User: The target is a CRISPR-associated protein from Eubacteriales, possibly a single domain of it.

Target: MSGIQQRKKTGEYCRDGAVVFINCSNHPSEGWGERQREEAEKYGEIVDVPFPEVDPAWPEERIGEEAENICRKICQYNVAAVMCQGEFTLSYAIVSRLKERGVPVFAACSSRKAVETVNPDGSTRKEVLFCFERFRRY

Starting antibody Fv, numbered sequentially along each chain: VH: EVQLQESGPGLVKPSETLSLTCTVSGDTNRAFNWNWIRQPPGRALEWMGYILVAVLPEYSLSLRSRITISRDTSKNQYSLRLSSVTAADTAMYYCALFGIPNPELNYWGQGTTVTVSS VL: DIVLTQSPSSLSASVGDRVTITCRASESFSGSSDSYLHWFQQKPGKAPKLLIYLASKLQSGVPSRFSGSGSGTDFTLTISSLQPEDFATYYCQQMRSELFTFGQGTKLEIK

Predicted complex (target, then binder):
């Protein structure tokens, strides 16, 4: 064994992988509106790396360890860009690390709109819809 | 494995637009910053800008008002346009690909000299 | 823009000497694991060649007499035993920000 396993683990690069746009949030990309999906696909194939649940009891060191783990996972892909949204302290730690590696990182920016919808029984109700506007670079 | 070659006019008149093309061959199925870098005679290297994929350009502050870098994703080429040139824009121009997040993936063209003169 | 200031601007040395070139950044690279500071060698009439990436990692095919170190704002390139083919100009480059910059260069002359 010539150490091939170890070199691939170091994240030298994904040899056969497509260029990807990483969704690091708790909103799976299959649920995105078409406009948001199309904007992300300009960078590459969308891959979800879900944003984890953050235990409120985690100390700062644990946040740093989690950020490092997530960034290592992201950088094993042929990554062109990342959307990162979640718990503030972990998000900041992830974003900071990715930016220093030259990986563009974005937040999804949406407007909130109240709309009236008609229920099956003919009545109306108000709902709040989020309308994707753009990715904004951190 | 990746090879780059600059092409375009070697002489450009003042106030006109400098236009160069970089032809890229080899495996470019990687995330790269697609850069232009120049070097005036006897001077230091100056990073001008890049485009990431065909979507996200970034330009140096000093050139931002005059520069456009573009790539057609259906082609193995990307381009530089620099408007309103003066004698100060006389330089060797390089195209270069720098890997993301892997900066050891680092490829340069041979360079092409552009002279700005009447 | 992150300004990179190299020192010295030029130097002369003999074959076999240990040579050190410094690069000082206008902003600290601290706060993350890797310093996106790279070193290039450029010979007259040639494109630059990457020697050291991420402050200290040796590029494939580069002789081991080249090494890099540093963190924060201060970085060094060292040639442990100067060879005749090391006559060149050396540049540091940062990729910490989305707007890349080069140092002004250090011309190394061999006596």

Reply: Every structure and outcome here is a computed prediction, with no experiment to confirm it.

User: Is a variant with L to E at VH position 52 and Y to F at VL position 36 expected to keep, gain or lose binding?

Reply: Likely to lose a great deal. VH L52 rests against target Y43 and P104, and VL Y36 against target E100 and R101, but the variant has no reliable pose. Burying a charge at position 52 may be costly, though neither substitution is tested alone.

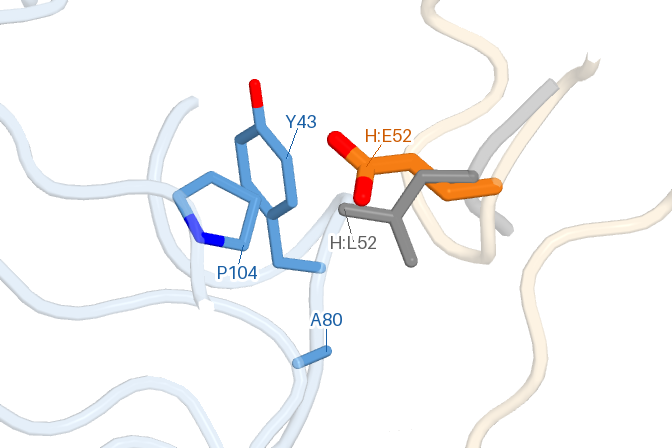
L to E at VH position 52, overlaid on the earlier pose near target Y43 and P104, with the old side chain gray, the new orange and target residues blue. Here and below, any dashes link polar atoms that lie close in one sampled model; the discussion ignores those that don't recur across predictions.

User: Does it bind better with L to E at VH position 52 and G to I at VL position 31?

Reply: No, it is predicted to be far worse. VL G31 only grazes target E100 beforehand, and again no dependable pose emerges. Both failures share VH E52, which suggests that the patch at target Y43 and P104 prefers a nonpolar partner.

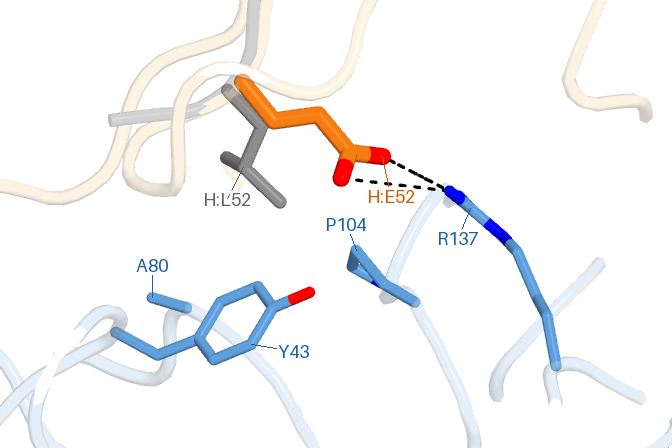
L to E at VH position 52, with target Y43, A80 and P104.

User: What is your estimate for A to F at VH position 31 with V to F at VH position 55?

Reply: It greatly weakens binding, by this estimate. VH A31 sits against target A80 and makes a backbone hydrogen bond to target N78, while VH V55 touches target K42 and Y43. The variant cannot be placed confidently, and either ring may be too bulky.

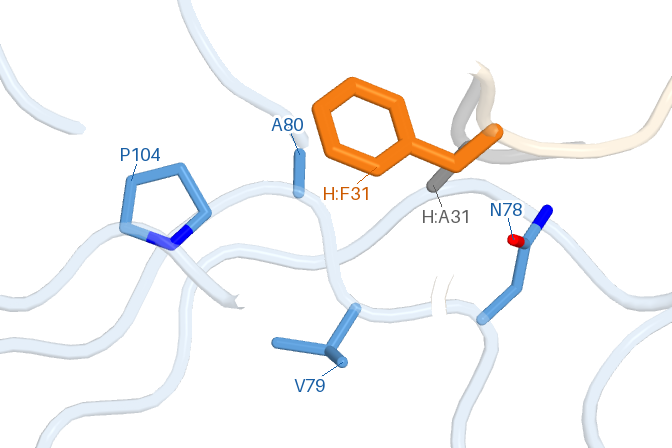
A to F at VH position 31, with target N78 and A80.

User: Should P to F at VH position 101, with Y to F at VL position 36, keep, gain or lose binding?

Reply: Likely to lose binding. VH F101 keeps proline's contacts with target C75 and V79 and adds R15 and V103. VL F36 keeps target R101 and trades E100 for G102. However, VH I100 leaves target V103, and the salt bridges from VL R96 and E98 to target E100 and K99 break, perhaps outweighing the added packing.

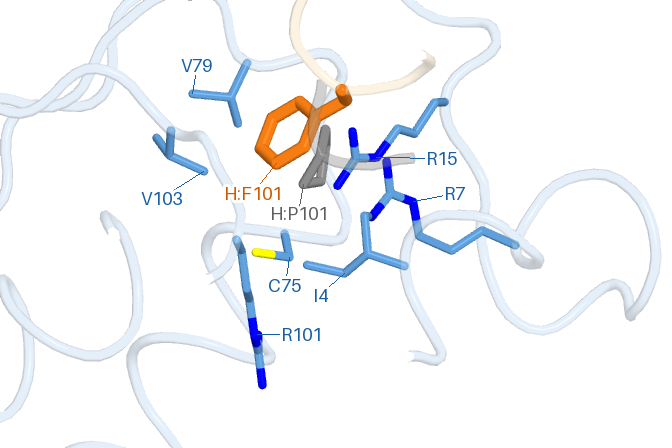
P to F at VH position 101, with target R15, C75, V79 and V103.

User: Is binding better with A to Y at VH position 31 and N to Q at VH position 102?

Reply: No, far worse in the prediction, with no trustworthy pose. VH N102 has no stable contact to lose, so I suspect the large ring crowds the spot where VH A31 meets target N78 and A80.

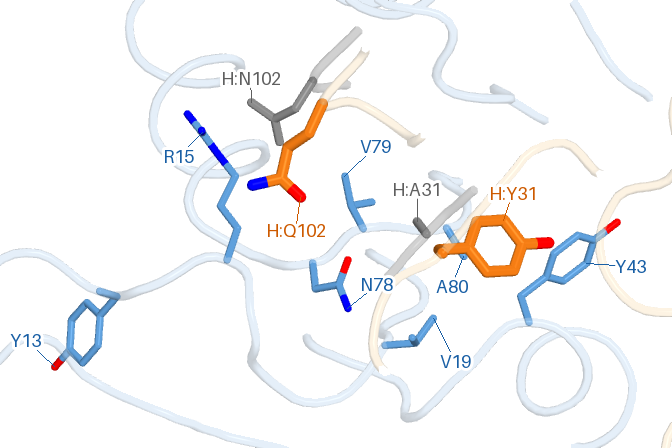
A to Y at VH position 31 and N to Q at VH position 102, with target R15, N78 and A80.

User: Would I to V at VH position 100, with D to E at VL position 34, strengthen, weaken or preserve binding?

Reply: It strengthens binding, by this estimate, and both substitutions carry forward in the best design so far, the incumbent. VH V100 touches target V103 as isoleucine does. VL D34 skims target E100, whereas E34 has no steady partner, and VH L52 loses target Y43. These contacts do not explain the gain.

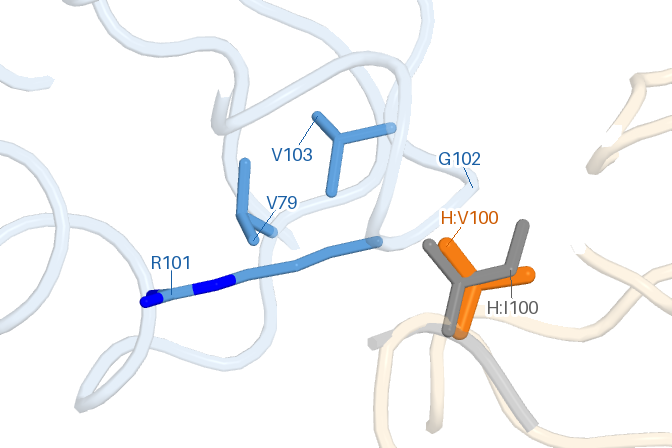
I to V at VH position 100, with target V79 and V103.

User: What is expected from S to L at VL position 32 with R to Q at VL position 96?

Reply: A likely loss of binding against the incumbent. VL S32 hydrogen bonds to target E100, while leucine only leans on target R97 and E100. VL R96 is by now marginal to the interface, as is Q96, so the missing hydrogen bond or positive charge near target E100 could be responsible.

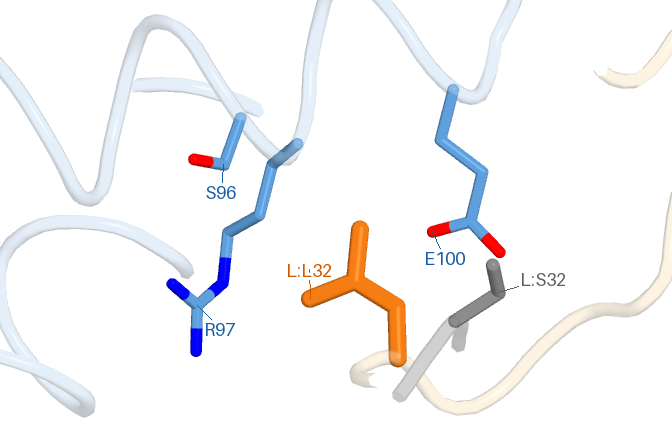
S to L at VL position 32, with target R97 and E100.

User: Does binding improve with L to M at VH position 52 and L to I at VH position 56?

Reply: No, it is computed to be far worse. Both leucines lie against target P104 in the incumbent, and the variant finds no convincing pose. The replacements are also hydrophobic, so shape probably matters at one or both positions.

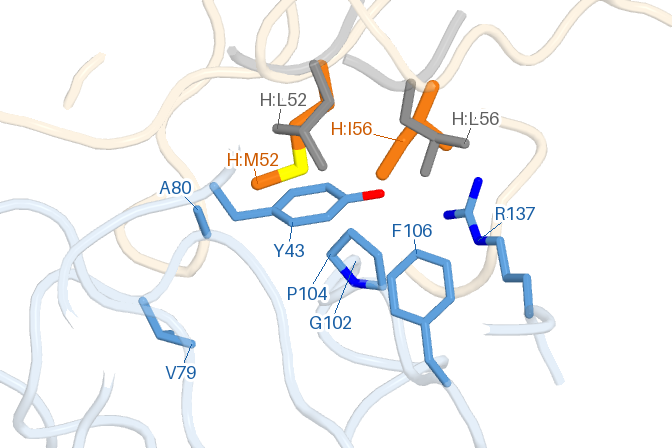
L to M at VH position 52 and L to I at VH position 56, with target Y43, P104 and F106.

User: How would you judge R to T at VH position 30 with P to K at VH position 101?

Reply: It sharply weakens predicted binding. Either residue at VH position 30 only brushes target V19 and N78. VH K101 keeps proline's contact with target C75, hydrogen bonds to its backbone and reaches V79 and V103. The pose shifts, bringing other new contacts but parting VH L56 from target P104 and VH V100 from target V103. A charge in nonpolar surroundings may cost more than the contacts repay.

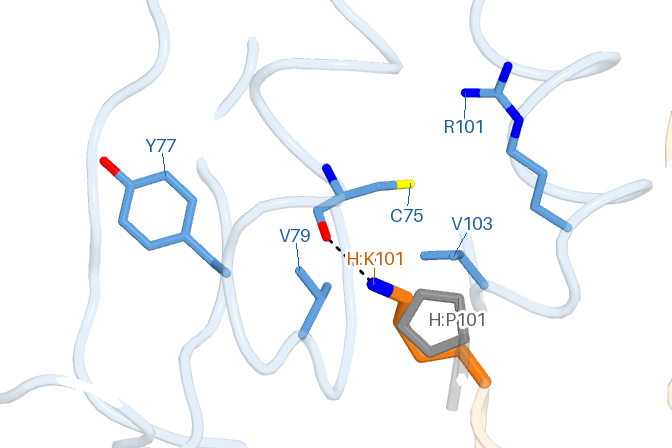
P to K at VH position 101, with target C75, V79 and V103.

User: Should N to S at VH position 29, with P to G at VH position 101, keep, gain or lose binding?

Reply: Likely to keep it, and the incumbent stays. VH S29 retains the backbone hydrogen bond to target N78. VH G101 gives up target C75 and scarcely reaches R15, R101 and G102. In the shifted pose, VH R30 meets target R15 and VH L52 regains target Y43, possibly compensating.

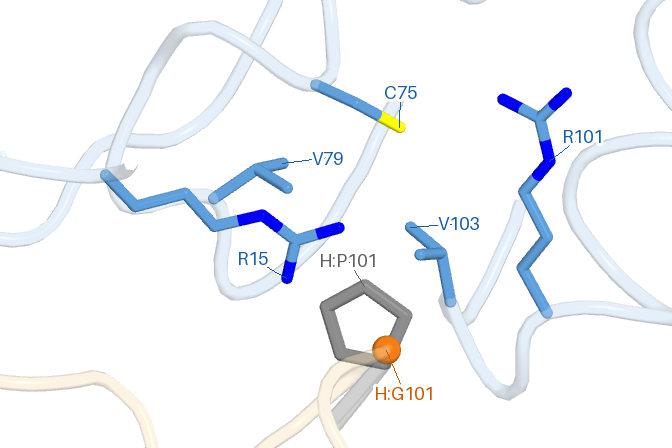
P to G at VH position 101, with target R15, C75 and R101.

User: Does it bind better with N to S at VH position 29 and V to Y at VH position 53?

Reply: No, modelled binding is far worse, and the pose is unresolved. VH S29 keeps its bond to target N78 in the previous variant, so suspicion falls on tyrosine. VH V53 lightly touches target K42, Y43 and A80, where a ring may not fit.

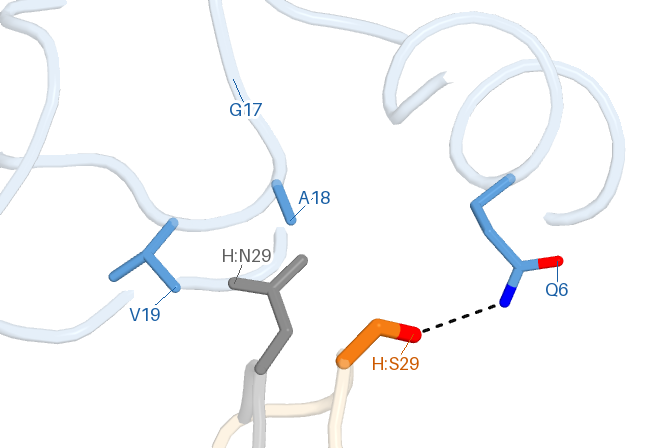
N to S at VH position 29, with target G17 and V19.

User: What is your estimate for V to I at VH position 55 with G to T at VL position 31?

Reply: It weakens binding, by this estimate. VH I55 keeps valine's contacts with target K42 and Y43. Where glycine hardly reaches target E100, VL T31 hydrogen bonds to it and touches target S96. Neighboring residues gain contacts too, so the interface offers no clear reason for the loss.

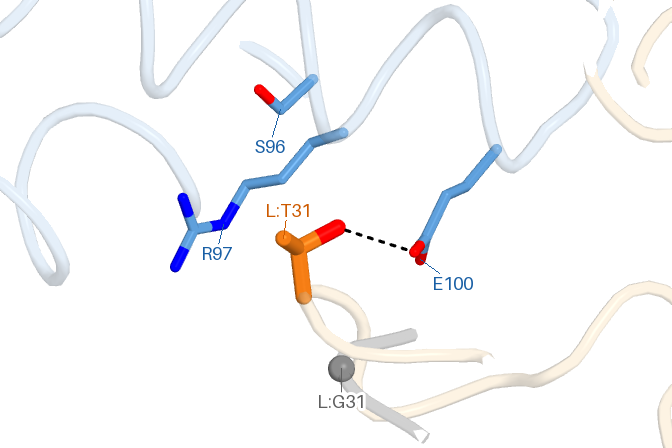
G to T at VL position 31, with target S96 and E100.

User: Is binding kept, gained or lost with A to L at VH position 31 and S to K at VL position 32?

Reply: Much is likely lost. The incumbent has VH A31 against target N78 and A80, and VL S32 bonded to target E100; the variant has no credible pose. Enlarging A31 again accompanies a collapse, suggesting tight space, although lysine may contribute.

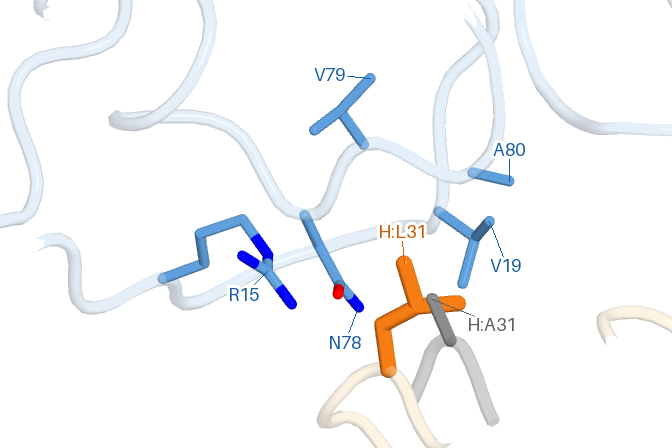
A to L at VH position 31, with target N78 and A80.

User: Is binding better with L to K at VH position 56 and S to G at VL position 33?

Reply: No, it is expected to be far worse, with no reliable placement. VL S33 merely skirts target E100 and R101, while VH L56 presses on target P104. Lysine plausibly suits neither that nonpolar surface nor the nearby target R137.

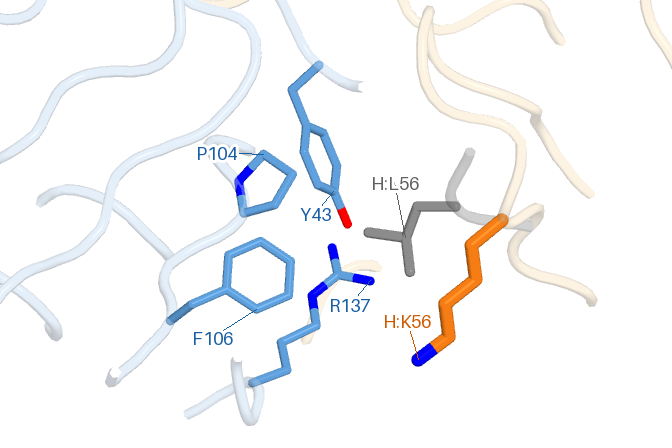
L to K at VH position 56, with target P104, F106 and R137.

User: Would N to G at VH position 29, with G to S at VL position 31, strengthen, weaken or preserve binding?

Reply: It preserves binding, by this estimate, and the incumbent stands. VH G29 still bonds to target N78, since a backbone hydrogen bond needs no side chain. VL position 31 swaps a faint contact with target E100 for one with R97, and VH L52 and L56 pick up target Y43.

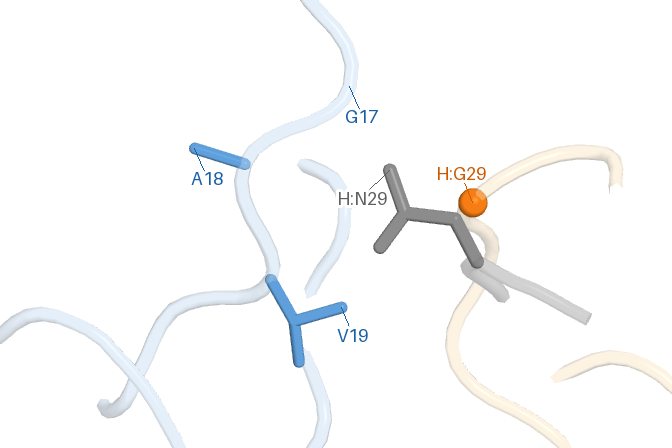
N to G at VH position 29, with target G17 and V19.

User: What is expected from L to F at VH position 56 with P to G at VH position 101?

Reply: A likely gain in binding, making this the incumbent. VH F56 exchanges leucine's contact with target P104 for F106 and R137, while VH G101 releases target C75. As the pose shifts, VH N29 bonds to the target D16 backbone, VH Y50 bonds to target R137, VH R30 meets target R15, and VH V100 leaves target V103. An aromatic ring suits phenylalanine and arginine neighbors, and the earlier G101 variant is neutral, which points toward F56 without isolating it.

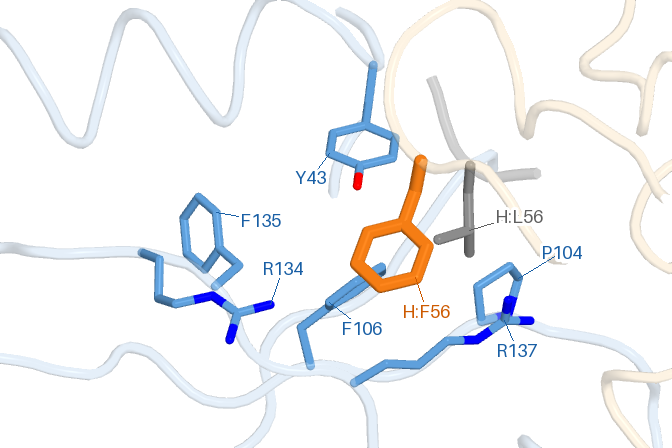
L to F at VH position 56, with target P104, F106 and R137.

User: Which design is best overall, and what does this target want?

Reply: That last variant, predicted to bind far better than the start, with a confidently modelled interface. It carries VH F56, V100 and G101, plus VL E34.

Final design: VH: EVQLQESGPGLVKPSETLSLTCTVSGDTNRAFNWNWIRQPPGRALEWMGYILVAVFPEYSLSLRSRITISRDTSKNQYSLRLSSVTAADTAMYYCALFGVGNPELNYWGQGTTVTVSS VL: DIVLTQSPSSLSASVGDRVTITCRASESFSGSSESYLHWFQQKPGKAPKLLIYLASKLQSGVPSRFSGSGSGTDFTLTISSLQPEDFATYYCQQMRSELFTFGQGTKLEIK

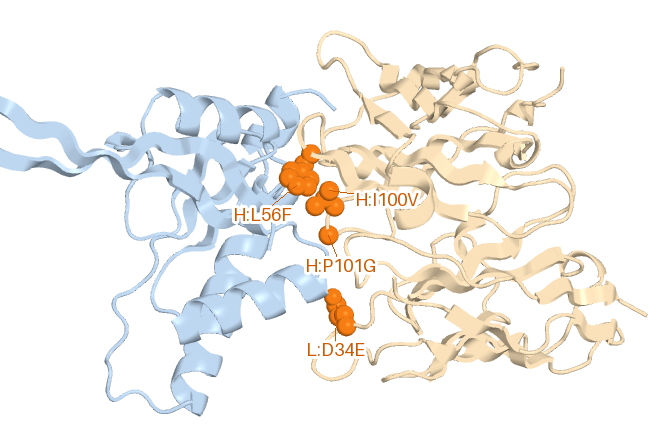
The final complex, with the target pale blue, the binder pale orange and side chains that differ from the start as orange spheres.

The predictions favor a hydrophobic center, with VH L52, V53 and V55 around target Y43, aromatic VH F56 against target F106 and R137, and compact VH A31 and V100 against target A80. Polar partners surround it: VH Y50 and E58 for target R137, acidic VL E98 for target K99, and VL S32 and Y36 near target E100 and R101. VH position 29 holds target N78 through its backbone and tolerates serine or glycine.

Variants fare best with proline or glycine at VH position 101. The predictions disfavor bulk at VH positions 31, 53, 55 and 101, charge at VH positions 52 and 56, and replacing VL S32, though all these lessons come from paired substitutions. Extra contacts alone do not ensure better predicted binding.